# Side-chain swaps in a nanobody against thioredoxin

Target, a thioredoxin from the Terrabacteria group: MLKAYEGQDFNEVIGQDRFVLVDFFATWCGPCKMLMPQLEALSEEQKDVPMVKVDIDNYRALAKETYGITSVPTLVLFKDGVEVGRQSGFAPKENVWKWIQSFK

Starting nanobody: QVQLVESGGRLVQTGGSLRLSCAASGDTSSIGLMGWFRQAPGKEREFVAAIDWSTDKTYYADSVAGRFTISRDNAKNTVALQMNSLKPEDTAIYYCAALLDRYNAIDWDYWGQGTQVTVSS

Folding the sequences together gives this model.
């Protein structure tokens, strides 16, 4: 399940499992809308990696100041609460999964 | 370069309506999105609405969906924001903004000077 971030303690969100994927997006972003169903499907197929979406217009300081997000969509992968990689732009779920697997 | 000039901000009563206008000039050929942001005193700037310059697809923040309508006049390079059912929470400086079509940057490329909207009870 791709869960919307609602302002909880972000350190607890990214530390909830060994791997957590975060999708930084905006509602006006076309590639974000293409990516969303890919991540919904992936999150149902691979339940061992929690997936969270963050609307950058609702959480600008978190996106811009804390994580240096400059474009959308940006996927950030956390391992044990620490960022290990990021990718910008659309990718199909198969490529996203392959990328996540490369950190295991 | 793109220059954006907003107009139409004023004092209105709760439940009232107001139309904002934004005229774009300069090299507008690269615009992907035009839109509106707003900033209330002591708060961060927030997204309000956008329109895709090529497809006319529209986007709205949840807080204004169903009350605000963004539209454009291609002949005049003008974007309008029709604001209905205004609430005191809509009080802010409203900024017109443009994002170039090949970037999905979270900071938009061009900004107007802003126009003040005040909604009284």

The site on the target combines loop residues T27, W28, C29, I56, D57 and I69 through V72 with helical residues G30, P31, K33, R60 and K64. The nanobody initially surrounds target W28 with L33, F47, Y59, L99 and W108, while its CDR3 reaches the stretch around target T70. Numbering is sequential along each chain, not by an antibody scheme.

Every structure here is a model, and every verdict on binding comes from computation, not measurement. All swaps are in the nanobody, each variant being built on and compared with the current lead.

## N104Y/I106R

N104Y/I106R, in CDR3, ranks far below the starting design. N104 lies against target P31 and V72, and I106 nestles among target I56, K64, I69, T70 and S71. The variant has no reliable pose. Arginine plausibly suits this partly hydrophobic spot poorly, especially beside the target's positive R60 and K64, but the swaps are not separated.

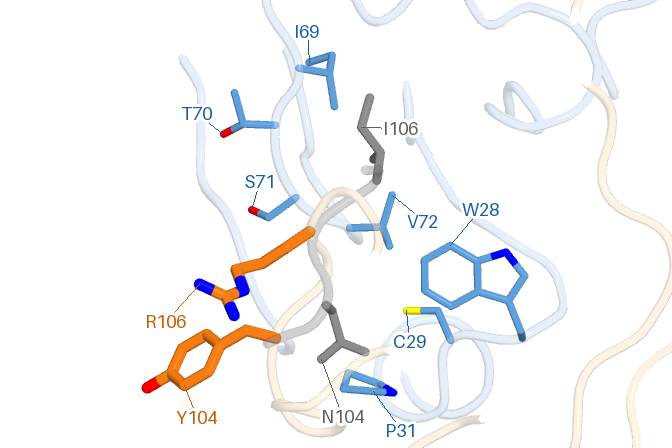
I106R and N104Y laid onto the earlier pose near target W28, P31 and I69 through V72, with old side chains gray, new ones orange and target residues blue. These views use one predicted model apiece and draw its polar contacts as dashes; the text follows the consensus of the predictions, so the two can differ.

## A105S

A105S ranks higher and becomes the current lead. This CDR3 alanine grazes target W28, T70 and S71, whereas serine grazes only W28. Framework F37 now meets target D57, and F47 gains packing on target T27 and a backbone hydrogen bond to target N58, while N104 lets go of P31 and V72. The benefit may come from this resettling more than from the hydroxyl itself.

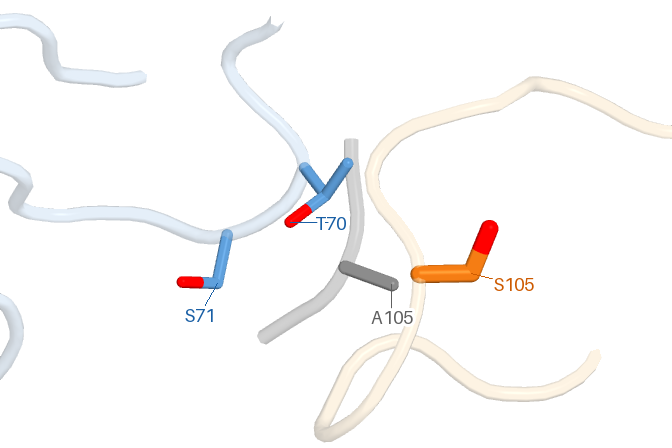
A105S beside target T70 and S71.

## L33N

L33N, in CDR1, ranks lower. Leucine packs against target W28, which asparagine hardly reaches. The new framework contacts also disappear, and N104 returns to target P31 and V72. A polar amide is probably a poorer partner for the indole ring than leucine's hydrocarbon.

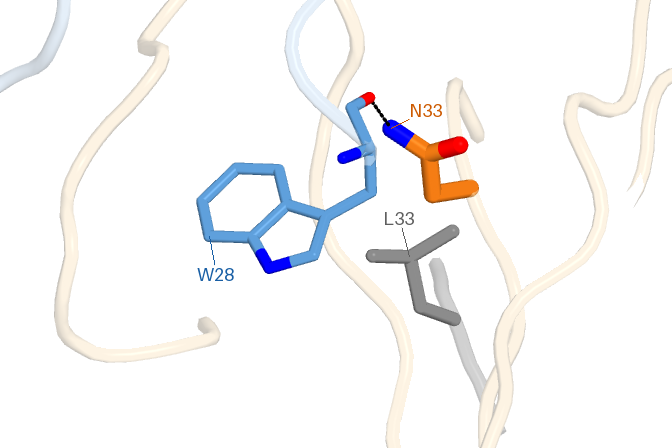
L33N beside target W28.

## L33Y/R102M

L33Y/R102M is predicted to be severely damaging. It puts a bulkier ring where leucine meets target W28 and removes the CDR3 arginine that hydrogen-bonds to that residue's backbone. No dependable complex emerges, and either swap could be responsible.

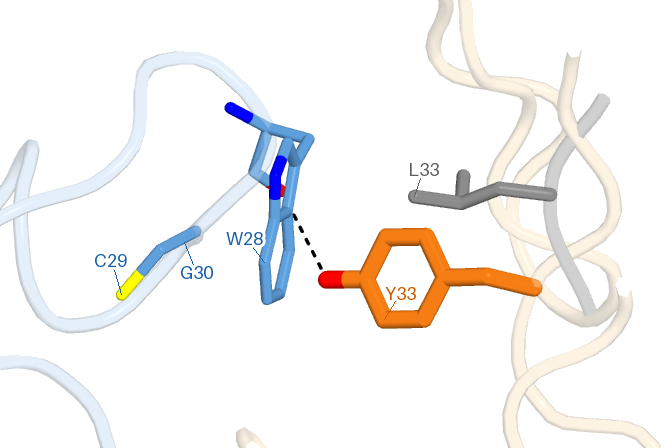
L33Y near target W28, C29 and G30.

## T55G/N104Y

T55G/N104Y is predicted to be tolerated, ranking level with the current lead, which stays. Position 55 in CDR2 has no lasting target contact either way. Unlike the detached N104, tyrosine covers target W28, C29, P31 and V72 and forms a backbone hydrogen bond with V72. I106 also gains contacts with target K64 and T70. Losing the F37 packing and the F47 and R102 hydrogen bonds may offset these gains.

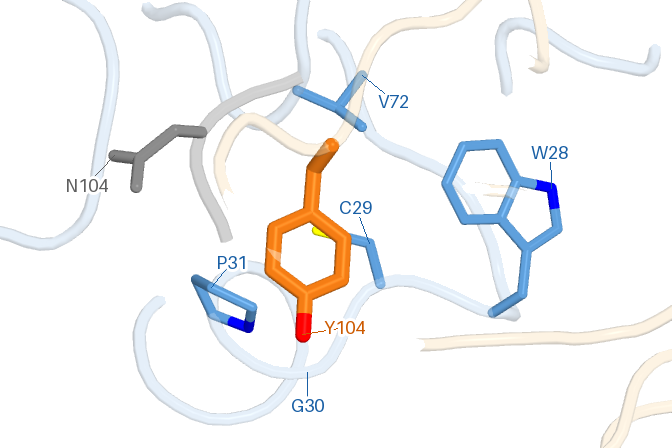
N104Y near target W28, C29, P31 and V72, with the old binder laid onto the new pose.

## L33Q/Y59N/L99T/W108F

L33Q/Y59N/L99T/W108F ranks much lower, with no trustworthy pose. All four original residues, spread over the three CDRs, pack on target W28. Y59 also meets target T27 and K33, and W108 hydrogen-bonds to target D57. More polar or smaller replacements probably dismantle the enclosure around the tryptophan.

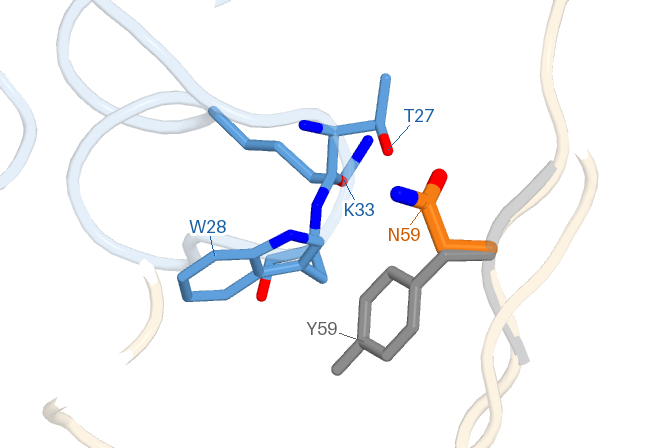
Y59N laid onto the earlier pose near target T27, W28 and K33.

## R102V/S105Y

The CDR3 pair R102V/S105Y also ranks far lower. Valine cannot reproduce arginine's hydrogen bond to the target W28 backbone, and tyrosine may crowd a spot where serine only brushes W28. Without a convincing pose, both explanations remain tentative.

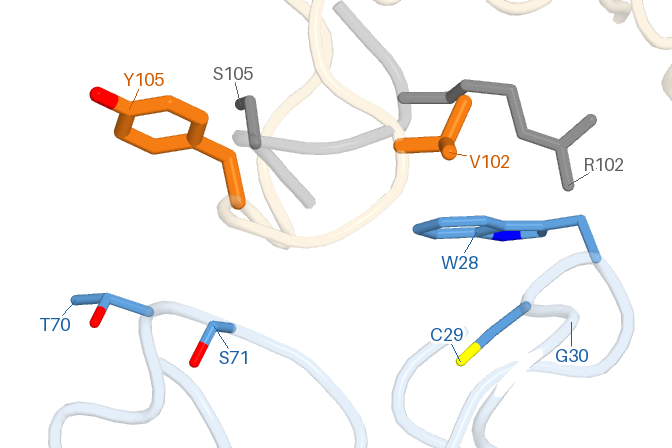
S105Y and R102V near target W28, G30, T70 and S71.

## L33A/R102E/N104I/S105G

For L33A/R102E/N104I/S105G, the prediction is heavy damage, and the binder finds no settled placement. Alanine shortens the side chain facing target W28, and glutamate replaces a hydrogen-bond donor with a negative charge. N104 and S105 make little contact beforehand, though swapping them could reshape CDR3.

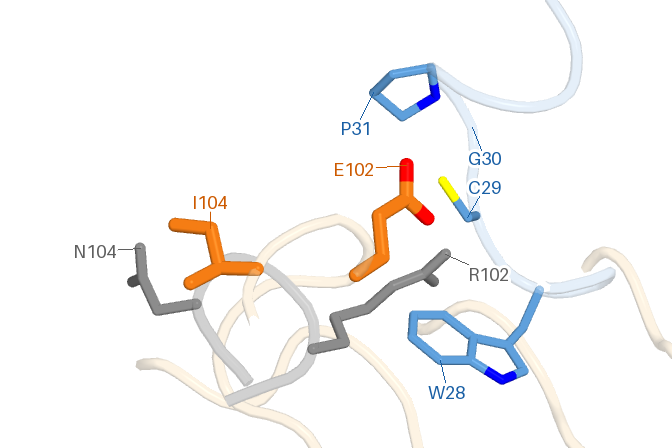
N104I and R102E near target W28 through P31.

## R102M

R102M alone ranks far lower. The hydrogen bond to the target W28 backbone gives way to a glancing contact, and the pose shifts. This swap could therefore account for the L33Y/R102M result. Yet T55G/N104Y keeps arginine and loses the same bond without dropping in rank, so the residue may also matter for its charge or for loop shape.

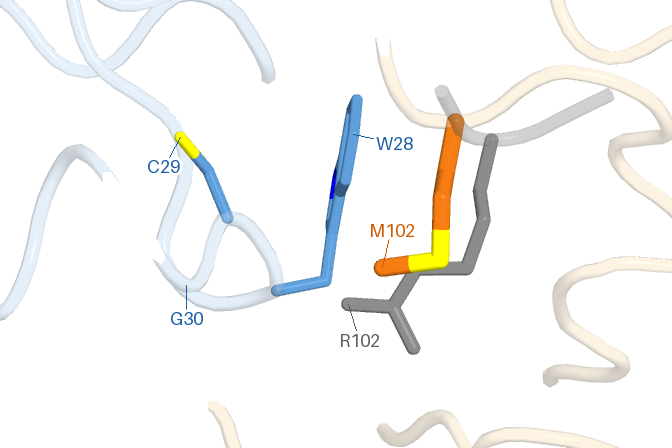
R102M beside target W28, C29 and G30.

## D56G/K57I/L99N/N104Y

D56G/K57I/L99N/N104Y is predicted to be advantageous and takes over as the current lead. Y104 again spreads over target W28, C29, P31 and V72, a largely nonpolar patch suited to a ring, and pairs with the V72 backbone. The I106 gains and the F37, F47 and R102 losses recur too.

Binder positions 56 and 57 in CDR2 stay clear of the target, and N99 retains little of leucine's packing on W28. Since N104Y with T55G only draws level, the credit belongs to the combination, and the contacts do not explain the difference.

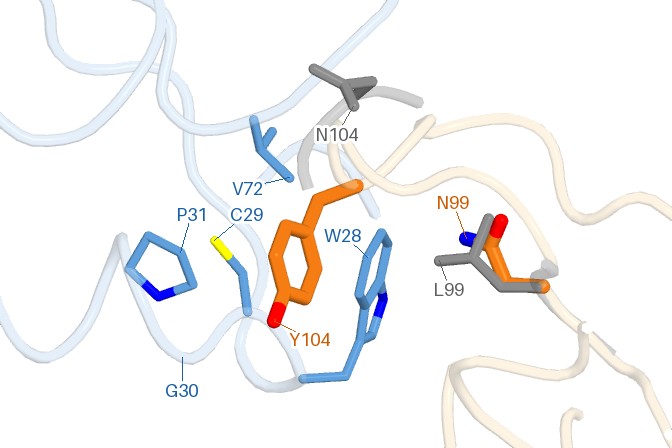
N104Y and L99N near target W28, C29, P31 and V72, with the old binder laid onto the new pose.

## Y104V/I106D

Y104V/I106D falls far down the ranking and yields no credible complex. Valine offers less surface to the patch around target P31, while aspartate puts a charge against target I56 and I69. Any attraction to target R60 and K64 is apparently not enough to compensate.

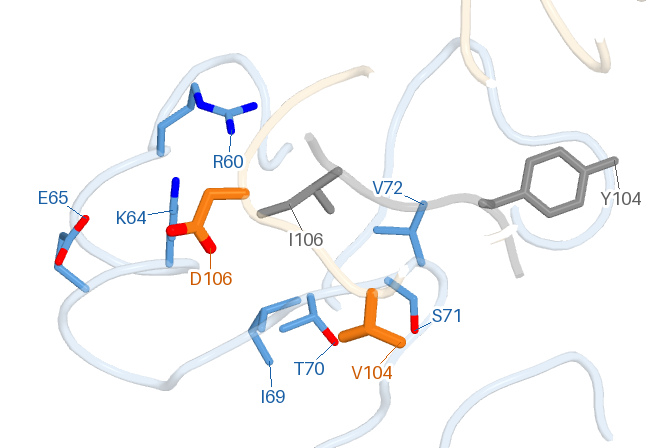
I106D and Y104V laid onto the earlier pose near target R60, K64 and I69 through V72.

## Y103L/I106H

Y103L/I106H is predicted to be strongly damaging, leaving the pose uncertain. Y103 in CDR3 only skims target S71 and V72, whereas I106 is closely packed and hydrogen-bonds through its backbone to target R60 and T70. Histidine's polar ring is thus the likelier cause, though it is not tested alone.

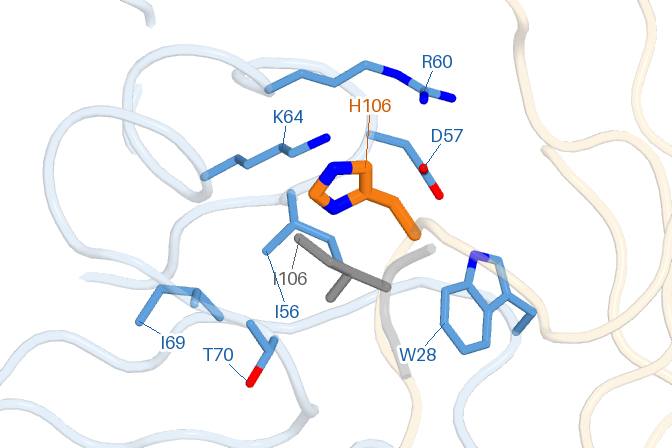
I106H near target I56, R60, K64, I69 and T70.

## Y59R/Y104W/S105R/I106R

Y59R/Y104W/S105R/I106R ranks far beneath the current lead, with no reliable placement. It replaces the CDR2 ring on target T27, W28 and K33, enlarges the ring on target P31, and adds two CDR3 arginines. Repulsion from target K33, R60 and K64 could compound the disturbed packing.

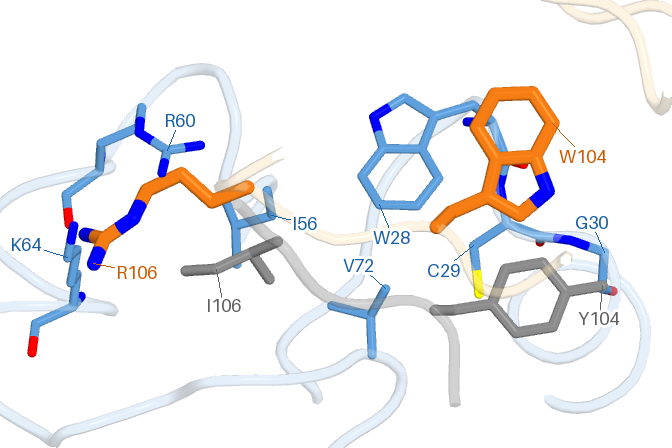
Y104W and I106R laid onto the earlier pose near target W28, I56, R60, K64 and V72.

## L33W/Y104N/S105N/W108Y

Severe damage is predicted for L33W/Y104N/S105N/W108Y. Three of these positions pack on target W28, and the fourth, 105, grazes it. Adding bulk at 33 and 105 while removing it at 104 and 108 may spoil the fit, but no clear pose is available to show how.

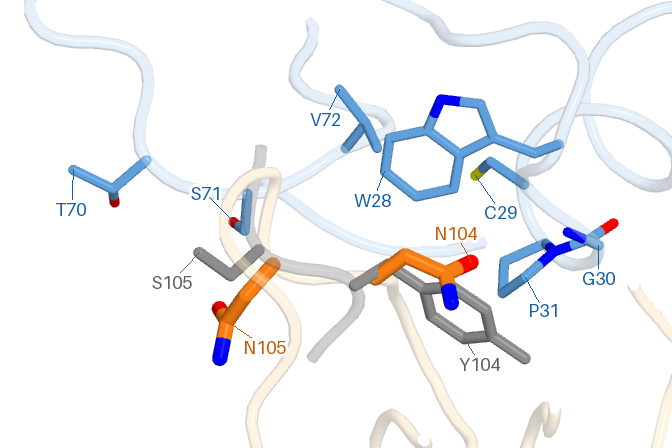
Y104N and S105N near target W28, P31 and T70 through V72.

## Y104W/W108V

Y104W/W108V ranks much lower and lacks a dependable pose. Both original CDR3 rings lie against target W28. Valine probably leaves a gap at 108, and tryptophan may be too broad where tyrosine also meets target C29, P31 and V72.

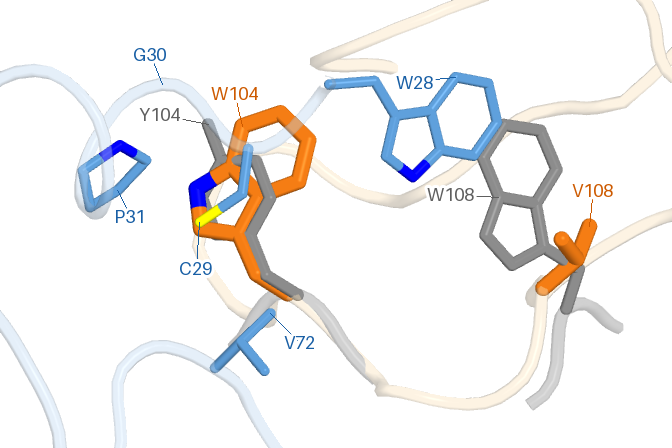
Y104W and W108V near target W28, C29, P31 and V72.

## G32F/Y103N

G32F/Y103N ranks higher and is adopted as the current lead. Position 32 in CDR1 has no stable target contact before or after, and N103 skims target S71 and V72 as tyrosine does. The contacts do not explain the gain, which cannot be assigned to either swap.

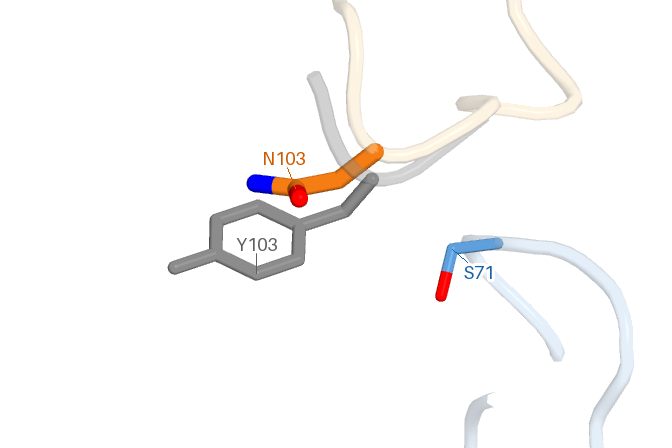
Y103N beside target S71.

## L33P

L33P is predicted to be highly damaging, so the current lead stands. Proline keeps only a faint contact with target W28, and F47 loses its packing on target T27. Although nonpolar, proline lacks leucine's reach and may also distort CDR1. As with L33N, the lower rank accompanies poorer coverage of the tryptophan.

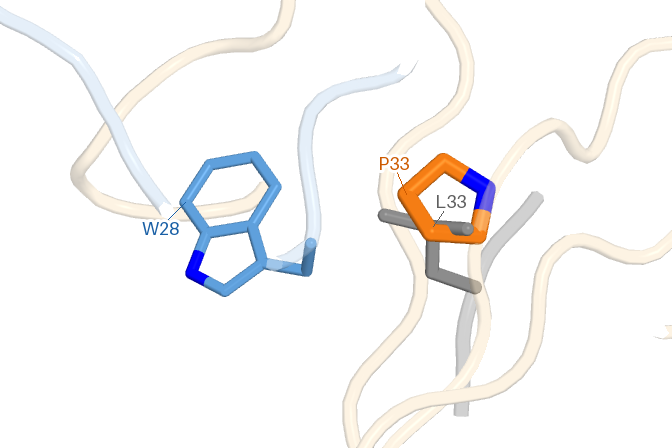
L33P beside target W28.

## The best design

The best design carries G32F/D56G/K57I/L99N/Y103N/N104Y/A105S. It ranks far above the start, and its interface is modelled with confidence.

Its sequence: QVQLVESGGRLVQTGGSLRLSCAASGDTSSIFLMGWFRQAPGKEREFVAAIDWSTGITYYADSVAGRFTISRDNAKNTVALQMNSLKPEDTAIYYCAANLDRNYSIDWDYWGQGTQVTVSS

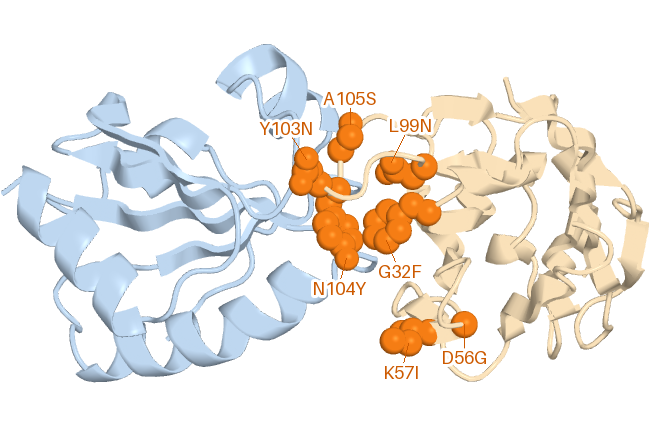
The whole final complex, with the target pale blue, the binder pale orange and side chains that differ from the start shown as orange spheres.

## What this target wants

The predictions favor enclosing target W28 in hydrophobic and aromatic side chains: binder L33, F47, Y59, Y104 and W108. The evidence is most direct for leucine at 33, where both single swaps rank lower. Tyrosine at 104 extends the packing to target C29, P31 and V72, though its predicted advantage appears only in combination.

On the neighboring patch, the models favor isoleucine at binder 106, packed against target I56 and I69 with its backbone bonded to R60 and T70. Beside it, the acidic binder D107 forms salt bridges with target R60 and K64. Arginine is worth keeping at binder 102 despite having no steady contact in the final model, and a small serine suits 105.

The predictions argue against shortened or polar side chains at 33, methionine at 102, and replacing several of the W28 partners at once. Charged or polar residues at 106, bulky ones at 105 and replacements for W108 also rank poorly, although each is seen only alongside other swaps.